Nanobody design against a VapC family toxin

The target is a type II toxin-antitoxin system VapC family toxin from Gracilinema caldarium: MIIVLDASAGIEIGLGRENSQRYRETLEKATKIITSDLYKAEVTNVLWKYVKEKLLNKDEALQRLQYCLNLIDEFIDIADNNYESLIESIR

The starting nanobody, numbered sequentially rather than by an antibody scheme: QVQLQESGGGLVQPGGSLRLSCSASGSISSIFFMGWYRQALGKQRELVANIADNGIPIYIDSVKGRFTISRDNAKNMVYLQMNSLKPEDTAVYFCNAQTGFGPPTGPIENYWGQGTQVTVSS

Predicted structure:
């Protein structure tokens, strides 16, 4: 089963938040986890907000960023038609 | 409260191997990352490797391919297999446990062991 993981779900998992267990259970069924090439920028922006709010230090944010990226098997380039074709084929 | 106990440090020749172990006890259900930091003489403590409760690891570049982190959630243990050791790996190695965001702790908290010395020299 191929799963599309968006940035909000990646952050929930990467921070170990209240709902992370439900997402992780779904990911365990996946043979491949994919996302858009915007995922890294979106996750980075959220983690830097946590640093600005002093909820994480810079090192902690970088560790969580790397973990969020390690969840993903493949990043799909949104500028190509491949992303839309892939999303349609998963449905 | 999380308590961490390390073992497995020692003296080894360059190219040798060591396996570090760390056990966690206490309020361990909130632990997200377990892993290892190291501090060489006169240097800042640096990450070596972390592993999440779902088994996804993080390594710094200088240890990739040489070190392997693993975790046994049933025994609350984390292990660092260190192969192809270099003199530059000489440091005190600290076990670390880091919580996630959310109940019961809320903000991230870090817990530390007392450290175990690893010395790589001929």
């Amino acid at each position: 089963m191929i799963i599309v993981l968006d940035a909000s779900a990646g952050i929930e998992i990467g921070l170990g938040r209240e709902n992370s267990q439900r997402y992780r259970e779904t990911l365990e069924k996946a043979t491949k986890i994919i996302t858009s090439d915007l995922y890294k920028a979106e996750v980075t922006n959220v983690l830097w907000k946590y640093v600005k709010e002093k909820l994480l230090n810079k090192d902690e944010a970088l560790q969580r960023l790397q973990y969020c990226l390690n969840l993903i098997d493949e990043f799909i380039d949104i500028a190509d038609n491949n992303y839309e074709s892939l999303i349609e084929s998963i449905r | 409260q999380v308590q961490l106990q390390e073992s497995g440090g020692g003296l080894v020749q360059p190219g040798g191997s060591l396996r570090l172990s760390c056990s966690a006890s206490g309020s361990i259900s909130s632990i997200f990352f377990m892993g290892w930091y190291r501090q060489a003489l006169g240097k800042q403590r640096e990450l070596v490797a972390n592993i999440a409760d779902n088994g996804i690891p993080i390594y710094i570049d200088s240890v990739k391919g040489r070190f392997t982190i693993s975790r046994d959630n049933a025994k609350n243990m984390v292990y660092l297999q260190m192969n192809s050791l270099k003199p530059e790996d000489t440091a005190v190695y600290f076990c670390n446990a880091q919580t996630g965001f959310g109940p019961p702790t809320g903000p991230i908290e870090n817990y530390w062991g007392q450290g175990t010395q690893v010395t790589v020299s001929s």

Every structure and binding effect described here is computed, not measured.

1. Q: In the binder's CDR2, Ile56 rests against target Tyr67. Is the Ile56 to Phe mutant worth pursuing? A: Yes, it is predicted to bind better and becomes the working design. Phe56 reaches target Gln66, Tyr67 and Asn70. Its broader ring probably covers this helix well enough to offset the loss of binder Pro57's backbone hydrogen bond to Asn70.

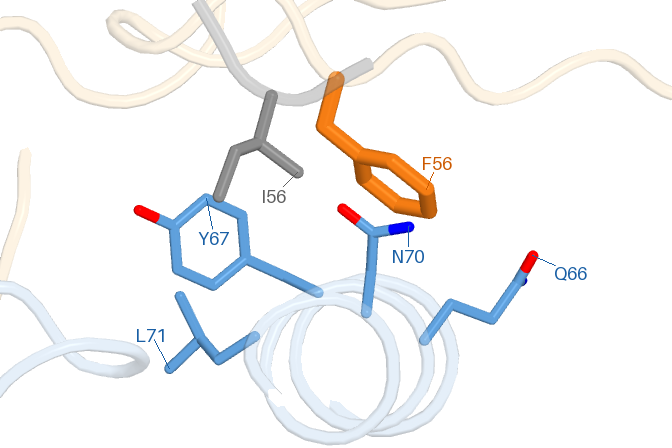
Ile56 to Phe beside target Gln66, Tyr67 and Asn70, with the old side chain gray, the new one orange and target residues blue. In every panel, a dashed line is a polar contact in that particular model; only those that persist from model to model count as bonds in the text.

2. Q: Binder Asp53 forms a salt bridge with target Arg24. After Asp53 to Tyr, how well does the nanobody bind? A: Far less well, the prediction says. No reliable pose emerges, so any reason is a guess: the bulky ring may not fit, and nothing replaces the lost charge.

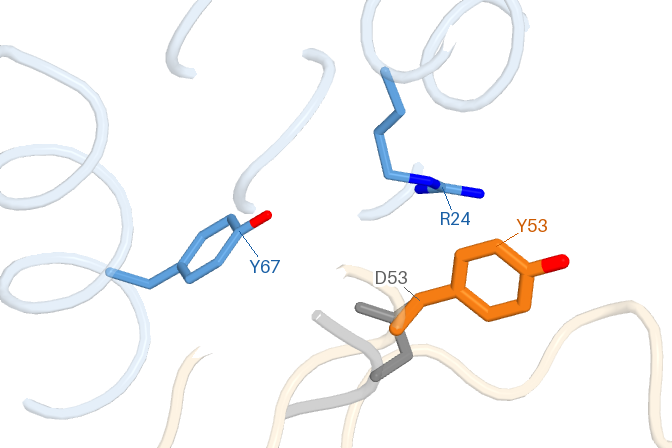
Asp53 to Tyr near target Arg24 and Tyr67.

3. Q: In CDR3, Gln98 hydrogen-bonds to target Glu60 and Arg64, while Phe101 nestles among target Leu15, Tyr50, Leu55 and Leu56. Should we expect changing both to Tyr to leave binding intact? A: No, expect it to be much worse. The mutant has no dependable placement, and we cannot tell which change is responsible.

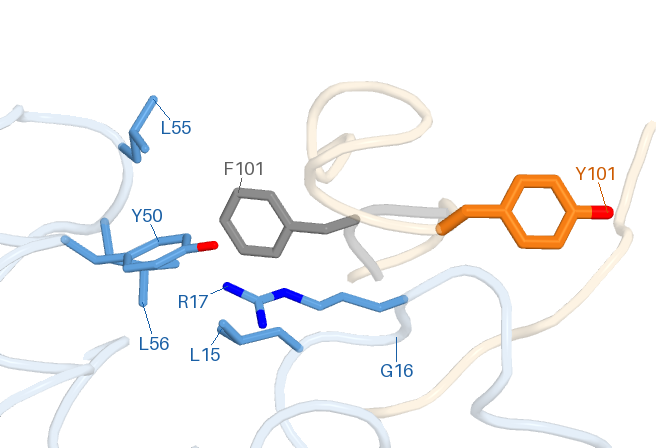
Phe101 to Tyr among target Leu15, Tyr50, Leu55 and Leu56.

4. Q: Binder Pro107 has no consistent target contact, and Ile108 leans on target Leu56. Is Pro107 to Val with Ile108 to Leu worth pursuing? A: Yes, predicted binding improves, and both join the working design. Val107 makes no lasting contact either, and Leu108 only grazes target Leu55, Leu56, Glu60 and Arg64. These contacts do not explain the gain.

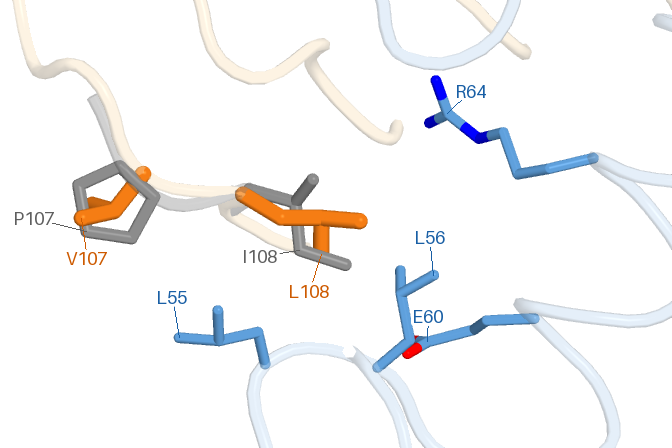
Pro107 to Val and Ile108 to Leu near target Leu55, Leu56, Glu60 and Arg64.

5. Q: Phe32 in CDR1 lies against target Gly14, Gly16, Arg64 and Tyr67, and binder Pro103 touches target Glu18. After Phe32 to Val and Pro103 to His, how is binding? A: Probably far weaker. Val32 only brushes the surface, His103 lets go of Glu18, and binder Asn54 loses its hydrogen bond to Tyr67. Valine may be too short, though either change could be costly.

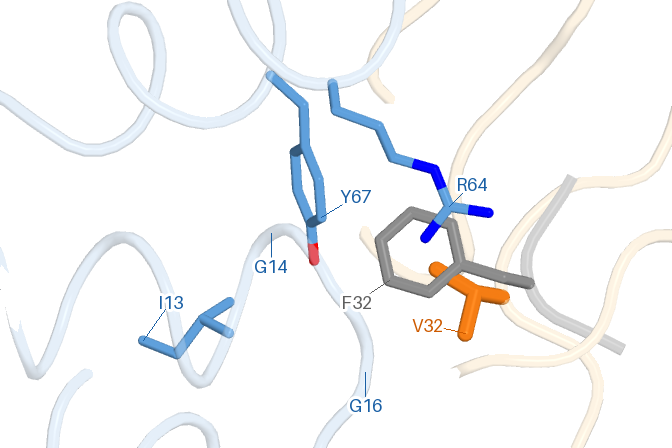
Phe32 to Val near target Gly16, Arg64 and Tyr67.

6. Q: Starting from those same contacts, should we expect Phe32 to Trp with Pro103 to Gly to alter binding? A: Yes, greatly for the worse in the prediction. Trp32 hydrogen-bonds to the backbone of target Ile13 and meets Gly16, Ser20 and Arg24, but leaves Arg64 and Tyr67. Gly103 has no stable contact. The larger ring may not fit the original site, or the loop may miss proline's rigidity.

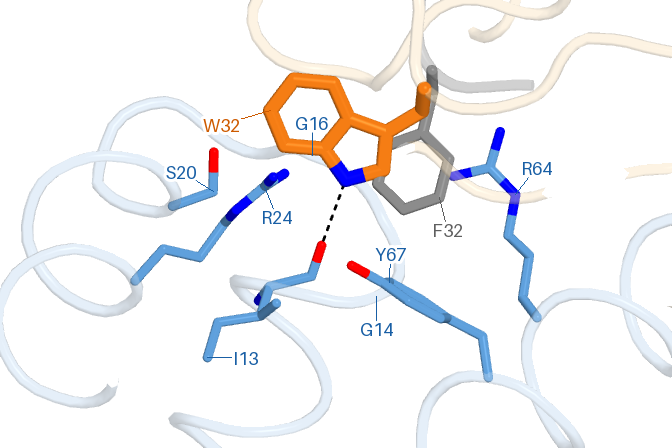
Phe32 to Trp amid target Ile13, Gly16, Ser20, Arg24, Arg64 and Tyr67.

7. Q: Binder Phe56 spans target Gln66, Tyr67 and Asn70. Is the reversal, Phe56 to Ile, worth pursuing? A: No, it is predicted to bind worse. Ile56 keeps Tyr67 and Asn70 but misses Gln66, supporting the idea that the ring's reach matters.

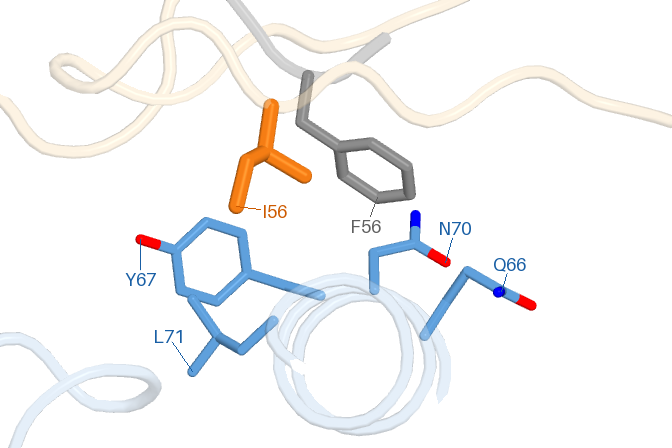
Phe56 to Ile beside target Gln66, Tyr67 and Asn70.

8. Q: Binder Gly100 skims target Leu15, Gly16 and Arg64. After Gly100 to Asn, how well does the nanobody bind? A: Probably about as well as before, so Gly100 stays. Asn100 presses against Leu15 and Gly16 and hydrogen-bonds to Arg64. However, binder Phe32 loses Gly14 and Gly16, and Phe101 loses its backbone bond to Gly16. Gains and losses seem to cancel.

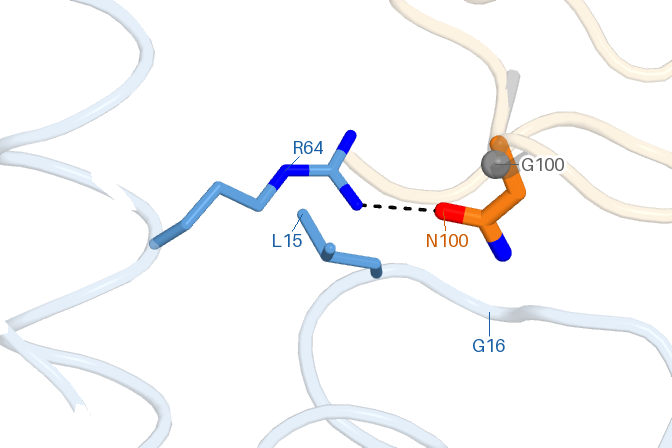
Gly100 to Asn beside target Leu15, Gly16 and Arg64.

9. Q: Binder Asn50 hydrogen-bonds to target Gln63, and Asp53 pairs with target Arg24. Should we expect Asn50 to Lys with Asp53 to Asn to leave binding intact? A: No, predicted binding drops sharply, with no trustworthy pose. Both changes make the binder more positive, which may suit a surface bearing Arg24 and Arg64 poorly.

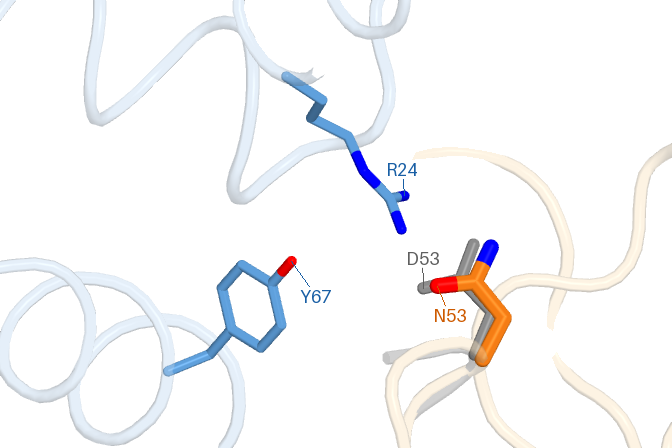
Asp53 to Asn near target Arg24 and Tyr67, overlaid on the working design's pose.

10. Q: Binder Gly100 lightly touches target Leu15, Gly16 and Arg64, and Gly102 shares a backbone hydrogen bond with Gly16. Is Gly100 to Ile with Gly102 to Ala worth pursuing? A: No, computed binding is far worse. Ile100 contacts Gly16, but binder residues 101 and 102 lose their backbone bonds to it, and Pro103 moves from target Glu18 to Tyr50. The added side chains probably distort the loop.

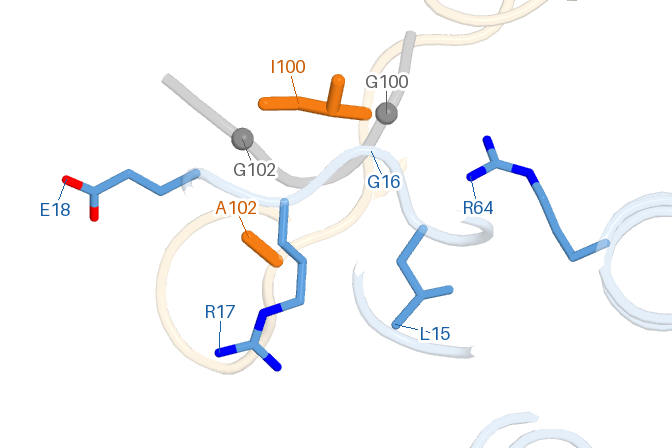
Gly100 to Ile and Gly102 to Ala near target Leu15, Gly16, Arg17 and Glu18.

11. Q: Binder Gly102 bonds to target Gly16, and Pro103 rests on target Glu18. After Gly102 to Ala and Pro103 to Val, how is binding? A: Probably much poorer. Ala102 keeps the bond and adds target Arg17, while Val103 loses Glu18. Every mutant lacking Pro103 has fared badly, which suggests it matters, although it never changes alone.

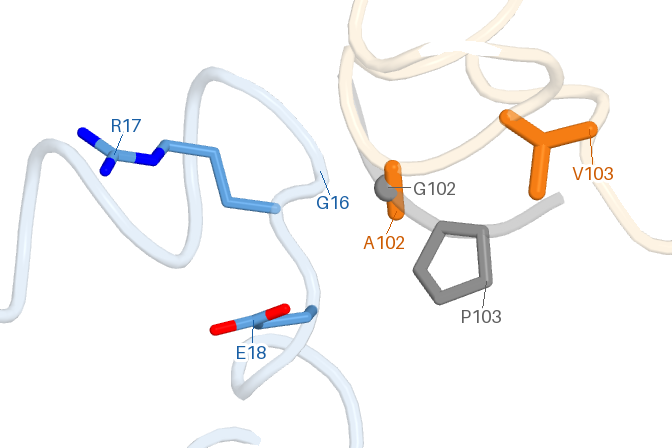
Gly102 to Ala and Pro103 to Val beside target Gly16, Arg17 and Glu18.

12. Q: Binder Ala52 sits against target Tyr67. Should we expect Ala52 to Val to change binding? A: Yes, for the worse, by prediction. Val52 still touches Tyr67, but binder Asn54 no longer lies snugly against that ring. The branched side chain may crowd a tight spot.

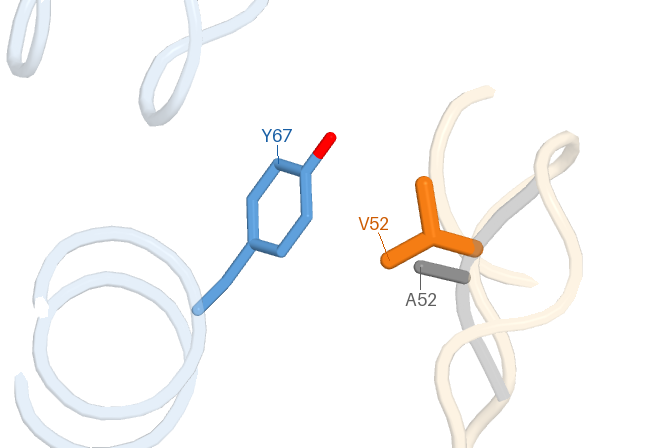
Ala52 to Val beside target Tyr67.

13. Q: Binder Asp53 salt-bridges to target Arg24, and Asn54 touches and hydrogen-bonds to target Tyr67. Is Asp53 to Val with Asn54 to Asp worth pursuing? A: Yes, it is expected to bind better, and both enter the working design. Val53 and Asp54 each lie against Arg24, and Asp54 retains the Tyr67 interactions. The original salt bridge is thus dispensable here, perhaps because a negative charge stays nearby, but neither change earns sole credit.

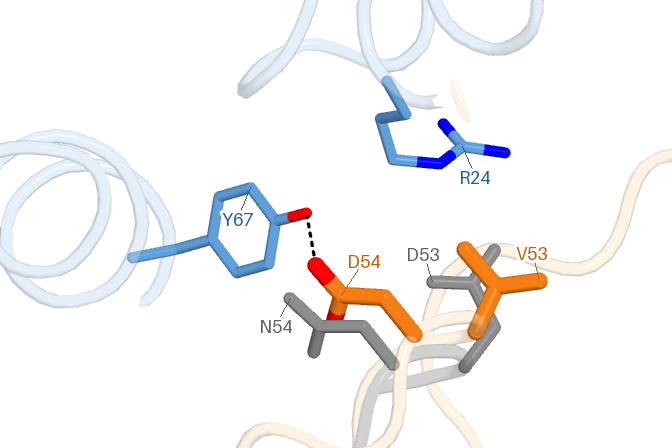
Asp53 to Val and Asn54 to Asp beside target Arg24 and Tyr67.

14. Q: Binder Gln98 hydrogen-bonds to target Arg64, and Leu108 now contacts target Leu56 and Glu60. After changing both to Tyr, how well does the nanobody bind? A: Probably far worse, and no convincing pose is found. Mutant 3 also carried Tyr98, so bulk there is a suspect, though an unproven one.

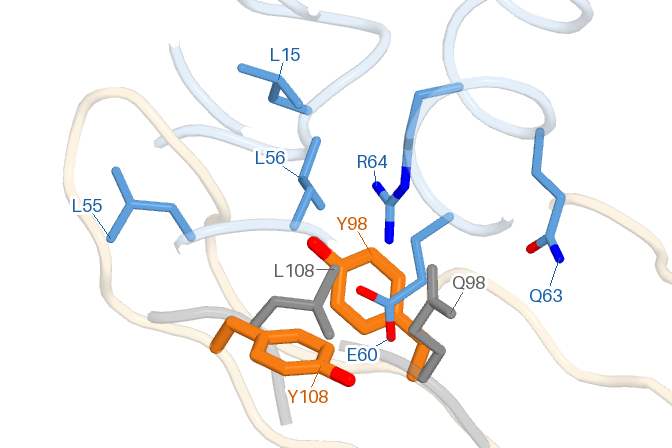
Gln98 to Tyr and Leu108 to Tyr near target Leu56, Glu60 and Arg64, overlaid on the working design's pose.

15. Q: Binder Phe56 covers target Gln66, Tyr67 and Asn70, and Phe101 sits among target Leu15, Tyr50, Leu55 and Leu56. Should we expect Phe56 to His with Phe101 to Tyr to preserve binding? A: No, expect a large decline. His56 misses Gln66, and Tyr101 loses Leu56 and the backbone bond to target Gly16. Both rings are more polar, which may be unwelcome at either site.

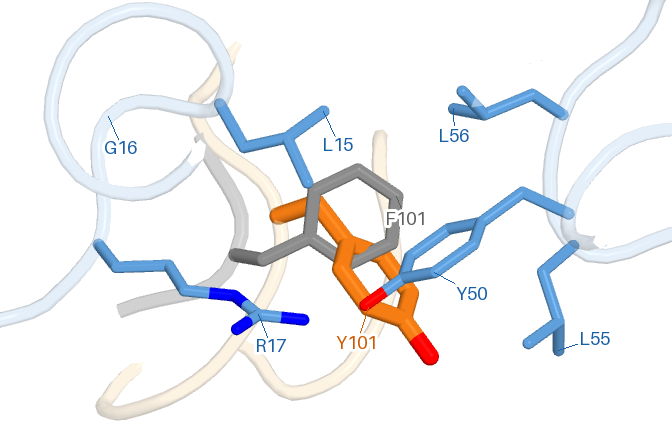
Phe101 to Tyr among target Leu15, Gly16, Tyr50, Leu55 and Leu56.

16. Q: Binder Asp54 touches target Arg24 and hydrogen-bonds to Tyr67, while Leu108 meets target Leu56 and Glu60. Is Asp54 to Leu with Leu108 to Phe worth pursuing? A: No, modelled binding is much weaker, and the nanobody shifts. Leu54 keeps only Arg24. Phe108 touches target Leu15, Leu56 and Arg64, while binder Phe101 loses Leu15, Leu55 and Leu56. The new ring may displace Phe101, and the lost hydrogen bond may contribute too.

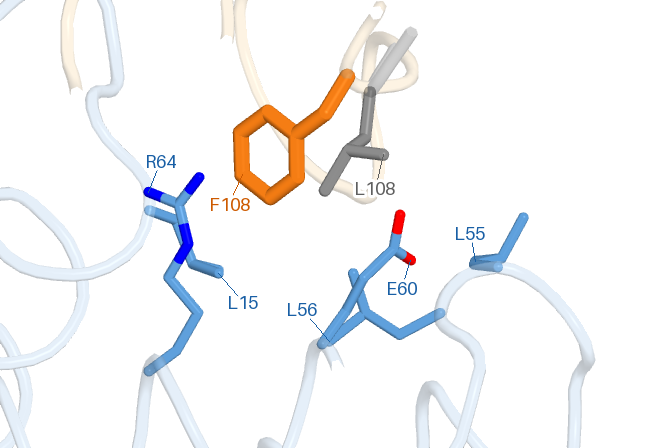
Leu108 to Phe near target Leu15, Leu55, Leu56 and Arg64.

17. Q: Binder Ile58 lies along target Gln63 and Gln66. After Ile58 to Leu, how is binding? A: Probably about the same, so Ile58 stays. Leu58 touches the same residues, suggesting that either shape serves.

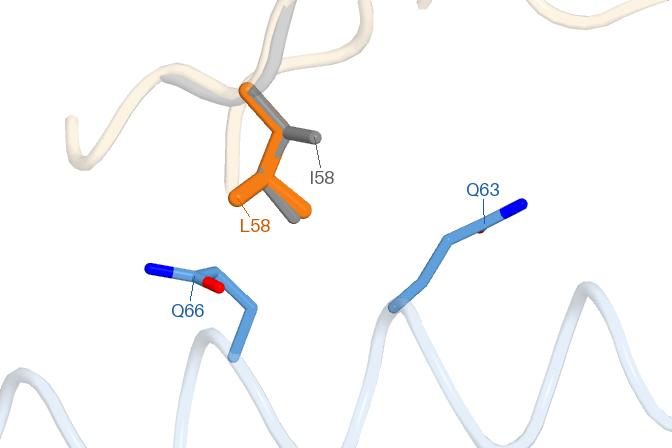
Ile58 to Leu beside target Gln63 and Gln66.

The best design is mutant 13, predicted to bind far better than the start. It carries Asp53 to Val, Asn54 to Asp, Ile56 to Phe, Pro107 to Val and Ile108 to Leu: QVQLQESGGGLVQPGGSLRLSCSASGSISSIFFMGWYRQALGKQRELVANIAVDGFPIYIDSVKGRFTISRDNAKNMVYLQMNSLKPEDTAVYFCNAQTGFGPPTGVLENYWGQGTQVTVSS

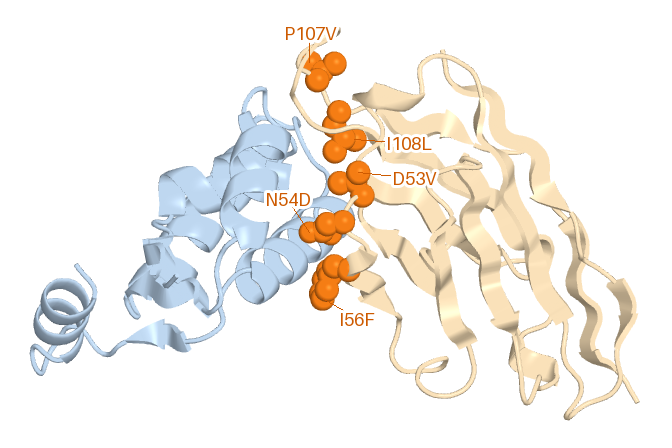
The final complex, with the target pale blue, the binder pale orange and side chains that differ from the start as orange spheres.

What does this target want? Along its helix from Gln63 to Asn70, the predictions favor an aromatic Phe56, a small Ala52, and Ile or Leu at binder position 58, with Tyr37 and Asn50 hydrogen-bonding to Gln63. By target Arg24 and Tyr67, they favor Val53 together with the acidic Asp54.

Elsewhere, they favor keeping binder Phe32 between target Gly14 and Tyr67, Gln98 bonded to target Arg64, and Phe101 in the hydrophobic patch of Leu15, Tyr50, Leu55 and Leu56, with Val107 and Leu108 in the same loop. The Gly100 to Pro103 stretch appears to need a shape that preserves its backbone bonds to target Leu15 and Gly16.

The predictions disfavor added bulk at binder position 52 and Tyr at 53. Less certainly, since these changes came in pairs, they disfavor resizing Phe32, replacing Gly102 or Pro103, Lys at 50, aromatic rings at 98 or 108, and more polar rings at 56 or 101.